Designing a minibinder against the mRNA nuclease HepT

The chemical problem at this site on HepT, an mRNA nuclease from Shewanella oneidensis, is that a small hydrophobic patch lies among histidines and charges of both signs. A binder has to cover the greasy part while giving the polar groups around it either a partner or access to water.

Target sequence: MNDIIINKIATIKRCIKRIQQVYGDGSQFKQDFTLQDSVILNLQRCCEACIDIANHINRQQQLGIPQSSRDSFTLLAQNNLITQPLSDNLKKMVGLRNIAVHDYQELNLDIVVHVVQHHLEDFEQFIDVIKAE

Starting minibinder, 86 residues: MARRRPRTKEEFVDAVADVLANIPELSDAEVSRAIDSFADSVGVPKGSPLYKAALEQWLLLSDEPDPEERARRLAEFRREMKAALR

Predicted starting complex, target first:
């Protein structure tokens, strides 16, 4: 496995652990801007690392030229390297990143809570699939 | 401008789909407020599967640049959610 991919996997694992530590049981999350900033930053870092891995694989296996960050996952799914449901879930994480970038000050915290509760495993599933390559 | 308030769970699904069809015209805050207002009108709790489905669809479409793909996903959302309500 390529050193670039190994380093990105390590980044994703570190960020997931940080999110889980910072979010805890979630009871303080909506009242504490520092917790919010840390969770959102680490979610963005996970998303960026997944995009970087996908782009690297697309180049190395000559799967096509992605037209956007989302398209990087479409190309992997079309070539059966990840499932369509995993591709869709990773695209939702790109969606979260873009929402956070465009309107951070009015970001709906319910969507962040939803992602922490239901979508951290998508990053882990992606790692598992990439490691089995 | 006030959107017509949904009164049933099926109307909630349609109202959410209508808002998400207009993502390029709306800020994220406007989308968020609309979804929450519709949920309040019907009594859809924020922890419910239906509310979570609305958030899932928003995440999926928020960065989708292709209007035909957005329309396809929203047609699918309407069908699947209404079938699940039966």
């Amino acid at each position: 496995m390529n050193d670039i991919i190994i380093n990105k996997i390590a980044t994703i694992k570190r960020c997931i652990k940080r999110i889980q530590q910072v979010y805890g049981d979630g009871s303080q999350f909506k009242q504490d801007f520092t917790l919010q900033d840390s969770v959102i930053l680490n979610l963005q870092r996970c998303c960026e690392a997944c995009i970087d891995i996908a782009n690297h694989i697309n180049r190395q296996q000559q799967l096509g030229i992605p037209q956007s960050s989302r398209d990087s996952f479409t190309l992997l799914a079309q070539n059966n390297l990840i499932t369509q449901p995993l591709s869709d879930n990773l695209k939702k994480m790109v969606g979260l990143r873009n929402i956070a970038v465009h309107d951070y000050q009015e970001l709906n915290l319910d969507i962040v809570v939803h992602v922490v509760q239901h979508h951290l495993e998508d990053f882990e599933q992606f790692i598992d699939v990439i490691k089995a390559e | 401008m006030a959107r017509r308030r949904p009164r049933t769970k099926e109307e909630f699904v349609d109202a959410v789909a209508d808002v998400l069809a207009n993502i390029p015209e709306l800020s994220d805050a406007e989308v968020s407020r609309a979804i929450d207002s519709f949920a309040d009108s019907v009594g859809v709790p924020k922890g419910s599967p239906l509310y979570k489905a609305a958030l899932e669809q928003w995440l999926l479409l928020s960065d989708e640049p292709d209007p035909e793909e957005r329309a396809r996903r929203l047609a699918e959302f309407r069908r699947e959610m209404k079938a699940a309500l039966r």

All structures and binding outcomes here were computed by a structure prediction model, and none was measured experimentally.

In the starting model, binder helix 3 laid W58 and L59 across target L96, I99 and I111, while binder E56 met target K92, H114 and H119. Helix 2, helix 4 and the loops supplied the surrounding contacts. A script chose the mutations, making each mutant from the best design so far, which I call the reference.

The first mutant combined K46→E, K52→Y and L60→D, and it scored far below the starting design. It could not be placed on the target with confidence, so only the old contacts offer clues. Binder K46, in a loop, had formed a salt bridge with target D110, which a glutamate would probably repel. On helix 3, K52 had hydrogen bonded to target H118 and L60 had rested against target K92. Any of these changes could have contributed.

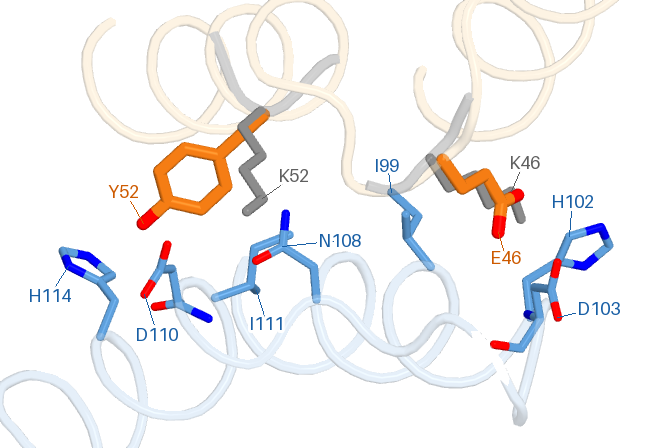
K52→Y and K46→E near target N108, D110, I111 and H114, with the old binder overlaid on the new pose, old side chains in gray, new ones in orange and target residues in blue. These views use one predicted model apiece and draw its polar contacts as dashes; only those that persist from model to model count as bonds in the text.

W58→Y with A84→R was predicted to bind slightly more tightly and became the reference. On helix 3, the tyrosine kept the tryptophan's packing against target I99 and I111 but gave up target N108, and binder L55 gained contact with I111. A smaller ring may have let the helix settle onto the patch. Position 84, on helix 4, made no lasting target contact before or after, although its contribution was not tested separately.

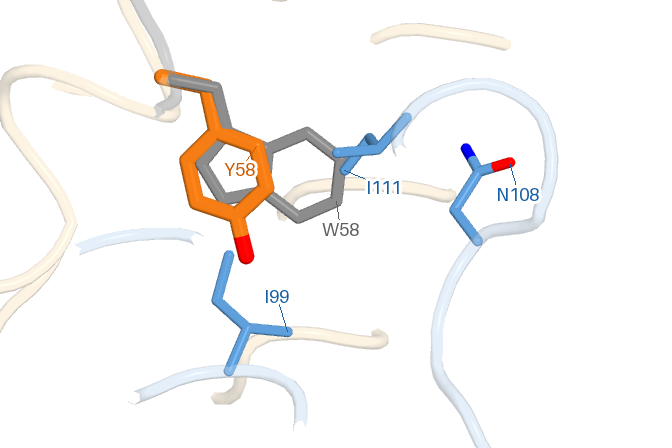
W58→Y beside target I99, N108 and I111.

The combination of D28→S, L55→H and L60→Y scored far below the new reference. S28, on helix 2, added a hydrogen bond to target D103, and Y60 spread across target D88, K91 and K92. However, H55 on helix 3 kept only target I111, where leucine had also reached H114, and binder K52 lost its hydrogen bond to target H118. Putting a polar ring against the hydrophobic patch may have cost more than the new contacts returned.

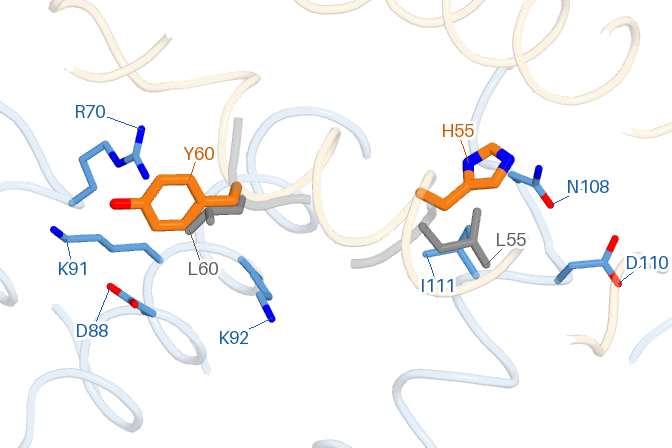
L60→Y and L55→H with target R70, D88, K91, K92 and I111.

Pairing K46→Y with L59→N gave much weaker predicted binding, and the model found no reliable placement. Tyrosine could not reproduce the lysine's salt bridge to target D110. Binder L59 had sat in the middle of the interface against target K92, L96 and I111, where an asparagine would probably shed water without finding good hydrogen bond partners. Either loss could account for the result.

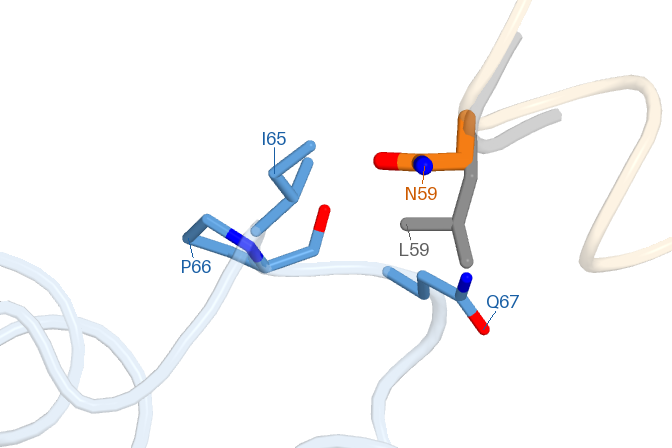
L59→N with target I65, P66 and Q67, the old binder superimposed on the new pose.

D28→F alone scored about level with the reference and was not kept. The aspartate had touched target I99, and the phenylalanine extended that contact to target H102 and D103, while binder D63 stopped packing against target N98. Covering more surface at this edge brought no clear predicted benefit.

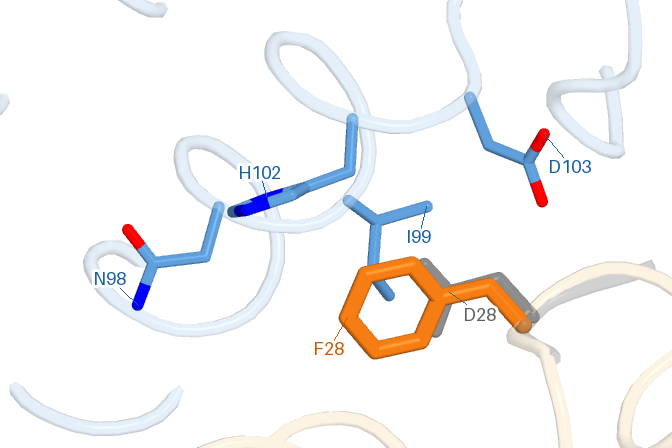
D28→F next to target N98, I99, H102 and D103.

The mutant carrying E56→H and L60→H fell far below the reference, and its position on the target was uncertain. Binder E56 had made a salt bridge to target K92 and hydrogen bonds to target H114 and H119. A mostly neutral histidine would be a poor substitute for that carboxylate, though the leucine that lay against the same lysine was removed too.

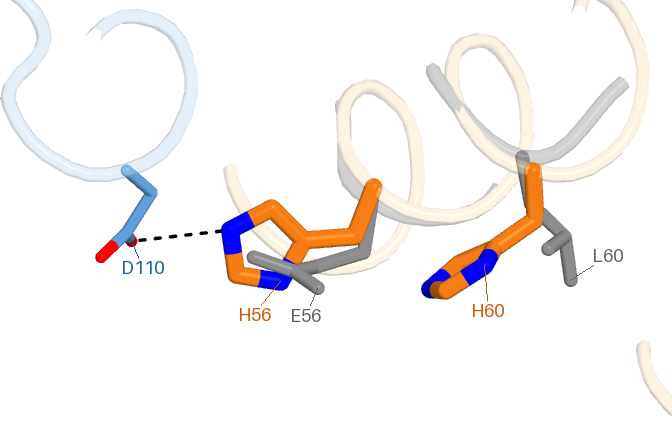
E56→H and L60→H with target D110, the old binder overlaid on the new pose.

With K52→L, L55→I and Y58→F, all on helix 3, the design was predicted to bind more weakly. Each position lost a target partner: L52 no longer reached H118, I55 lost H114, and F58 lost I111. The salt bridge from binder K46 to target D110 also disappeared. Even conservative swaps change side chain shape, and together these mutations may have shifted how the helix sat.

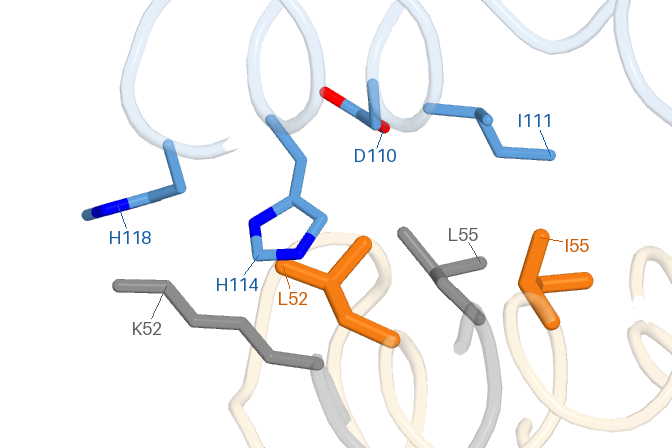
K52→L and L55→I among target D110, I111, H114 and H118.

P65→G made essentially no difference to predicted binding, so the reference stayed. The proline, in the loop after helix 3, had only grazed target R70, and the glycine made no persistent contact. Binder D63 gained a backbone hydrogen bond to that arginine, perhaps because the loop was freer.

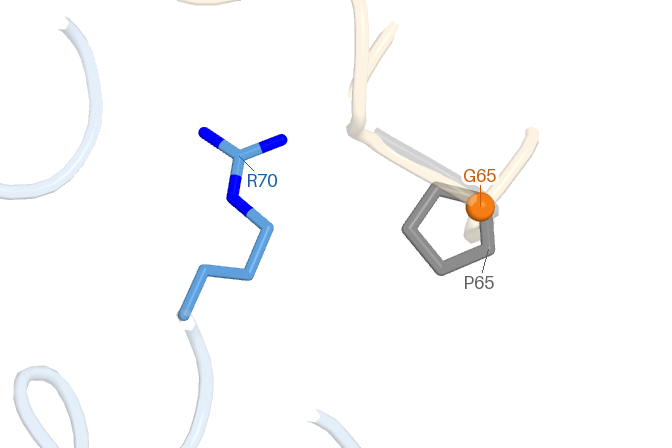
P65→G near target R70.

K52→Y together with E56→W scored far lower than the reference. The tryptophan still hydrogen bonded to target H114 and H119 and added packing on target M93 and V115, but it could not form the salt bridge to target K92. Y52 traded target H118 for D110, and binder K46 lost its salt bridge to that aspartate. My reading is that extra aromatic surface did not make up for the lost charge pairs.

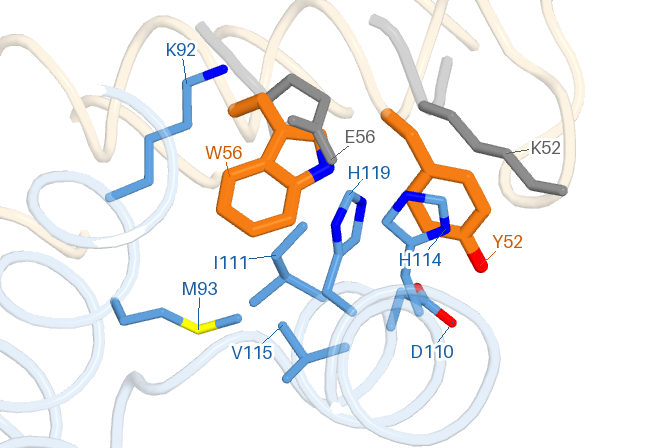
E56→W and K52→Y with target K92, M93, D110, H114, V115 and H119.

Predicted binding was also much weaker for K9→D with L60→M. Position 9, on helix 1, had no stable target contact in either form. The methionine reached beyond target K92 to D88 and K91, and new backbone hydrogen bonds appeared nearby, but binder E64 lost its salt bridge to target R70 and binder K52 its bond to target H118. The longer side chain may have disturbed the fit, or D9 may have affected the binder's own fold. The contacts do not readily explain so large a drop.

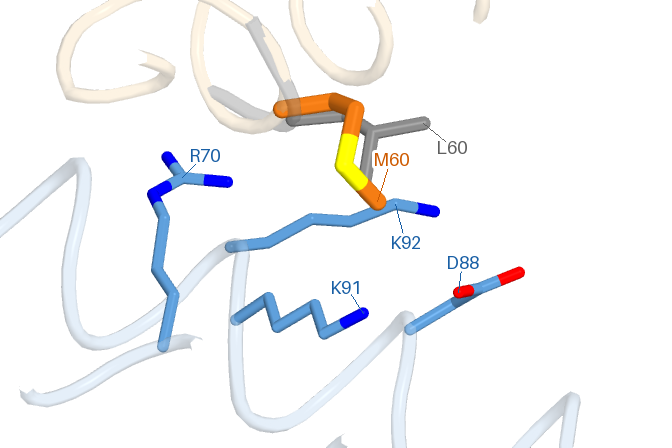
L60→M beside target R70, D88, K91 and K92.

D36→T plus E56→W landed far below the reference, with no dependable binding mode. Binder D36, on helix 2, had been close to the like charge of target D110, so a neutral residue might have eased repulsion. Any such relief did not rescue a mutant that once again lacked the glutamate facing target K92, H114 and H119.

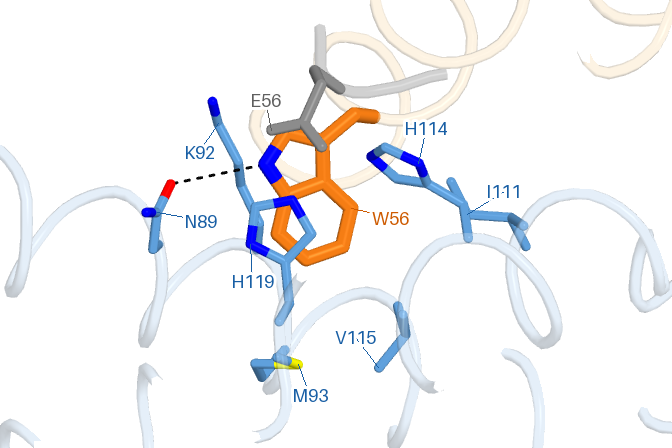
E56→W with target K92, M93, H114, V115 and H119.

D28→F, K46→R and D63→S together scored slightly above the reference, and all three were carried forward. F28 lay against target N98, I99, H102 and D103, with a backbone hydrogen bond to D103. R46 preserved the salt bridge to target D110. In the loop after helix 3, D63 had paired with target R70 and hydrogen bonded to target N98. The smaller serine instead packed against target R70 and V94 and made hydrogen bonds involving backbone atoms with target R70 and K91. Since D28→F had been neutral alone, the gain probably required at least one of the other mutations.

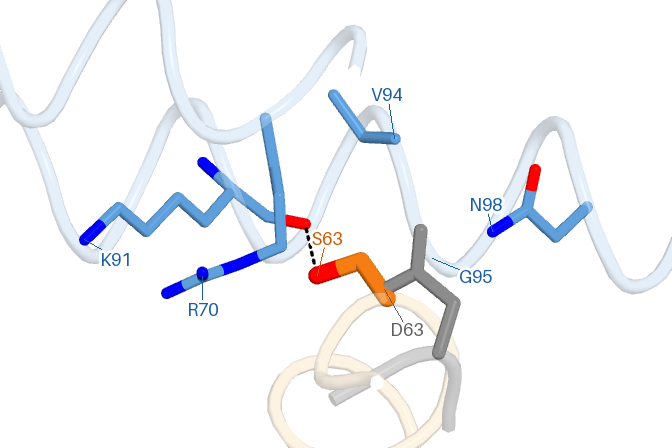
D63→S among target R70, K91, V94, G95 and N98.

S62→A with P65→G was predicted to bind more tightly, and this mutant took over as the reference. Like the serine, A62 on helix 3 sat against target G95 and I99 and made a backbone hydrogen bond to target N98. Position 65 brushed target R70 before and after, so the contacts leave the gain unexplained. Alanine favors helices and suits a tight nonpolar spot, and P65→G had done little on an earlier reference. That points toward A62, though the two may have cooperated.

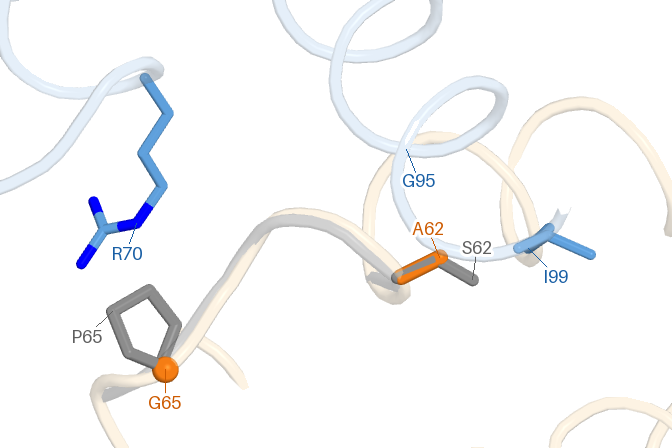
S62→A and P65→G with target R70, G95 and I99.

Y58→H combined with A62→K scored far below that reference. The tyrosine had spanned target I99 and I111, whereas the histidine hardly reached I111. K62 still touched target G95 and I99 but lost the backbone bond to target N98, and binder F28 moved from target N98 and H102 toward E106 and I111. A smaller polar ring and a long charged chain both seem poorly matched to this hydrophobic stretch.

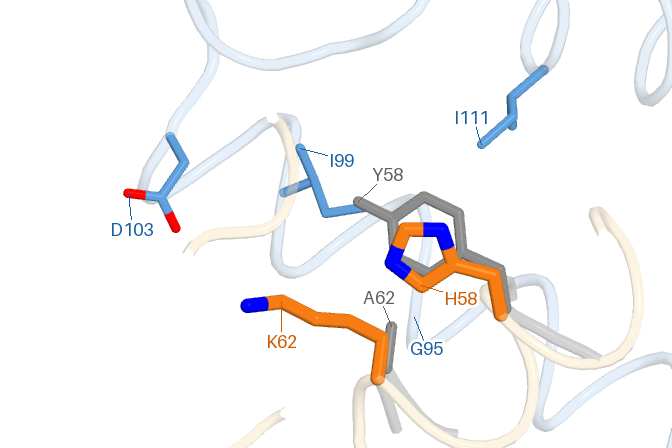
A62→K and Y58→H near target G95, I99, D103 and I111.

The A29→N and L55→W mutant was expected to bind much more weakly. On helix 2, N29 exchanged the alanine's backbone hydrogen bond with target D103 for a bond to the backbone of target E106. W55 kept target I111 and H114 and extended onto D110, while binder R46 lost its salt bridge to that aspartate and binder F28 lost hold of target D103. The bulky indole may have crowded out the charge pair, although N29 could share the blame.

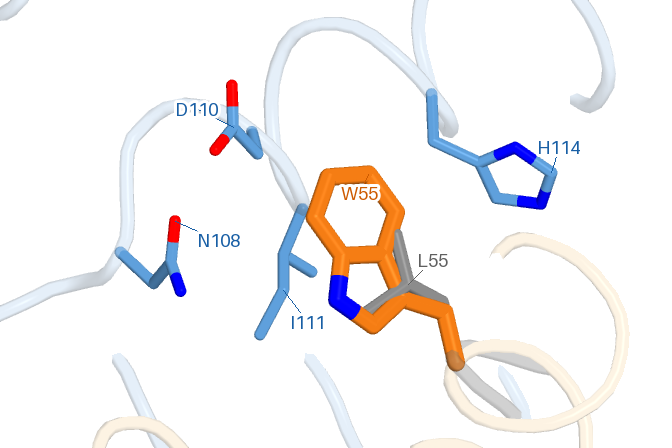
L55→W beside target N108, D110, I111 and H114.

K52→N on its own edged slightly above the reference and was kept. The asparagine stayed against target H114 without the lysine's hydrogen bond to target H118, suggesting that this bond was dispensable. Elsewhere, binder L60 gained contact with target D88, and binder R73 came near the like charge of target R70. These mixed changes give no clear cause for the small gain.

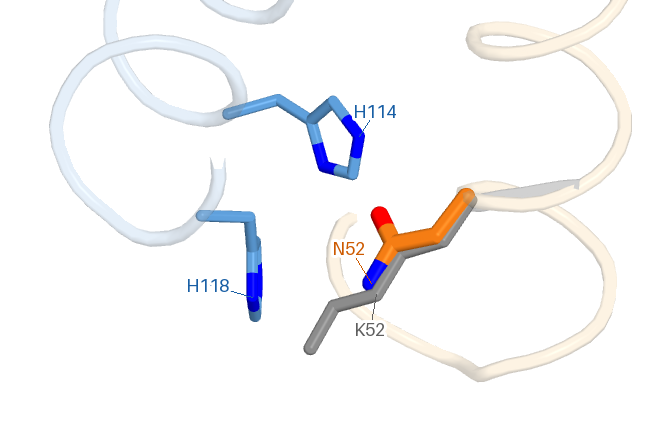
K52→N with target H114 and H118.

E64→Y left predicted binding about where it was and was not adopted. The loop glutamate had formed a salt bridge with target R70, while the tyrosine only skimmed target R70 and N98. Binder E69 picked up a salt bridge to the same arginine, which may explain why the loss was tolerated.

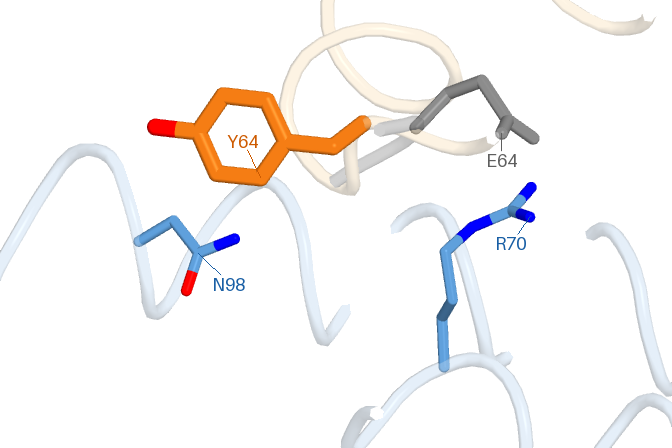
E64→Y near target R70 and N98.

The best design was therefore the K52→N mutant, which scored far above the start after a series of smaller gains. It carried D28→F, K46→R, K52→N, W58→Y, S62→A, D63→S, P65→G and A84→R, and its interface was modelled with confidence.

Final sequence: MARRRPRTKEEFVDAVADVLANIPELSFAEVSRAIDSFADSVGVPRGSPLYNAALEQYLLLASEGDPEERARRLAEFRREMKARLR

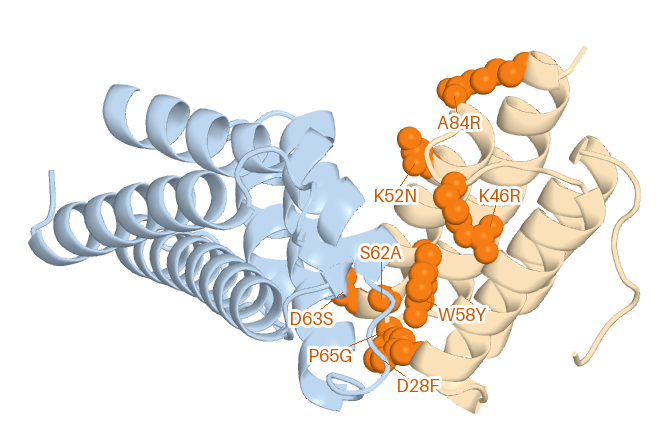
The whole final complex, with the target in pale blue, the binder in pale orange and side chains that differ from the start as orange spheres.

For this target, the predictions favor a helix that covers the hydrophobic patch with closely fitting side chains. On the binder, that means leucines at 55 and 59 around target I111, a tyrosine at 58 spanning target I99 and I111, a small residue such as alanine at 62 over target G95, and leucine at 60 against target K92. Around that core they favor matched charges, with glutamate at 56 facing target K92, H114 and H119, and lysine or arginine at 46 facing target D110. Short polar residues suited binder positions 52 and 63, while 28, 64 and 65 tolerated quite different side chains.

The predictions argue against removing the charges at binder 46 and 56, putting histidine, asparagine or lysine on the hydrophobic patch, and adding bulk at 55, 56 or 60. Those warnings come from combined mutations, so each is an inference about the individual position. Still, larger side chains repeatedly touched more of HepT in mutants that scored far lower, so the modelled preference is for fit and charge pairing over added contact.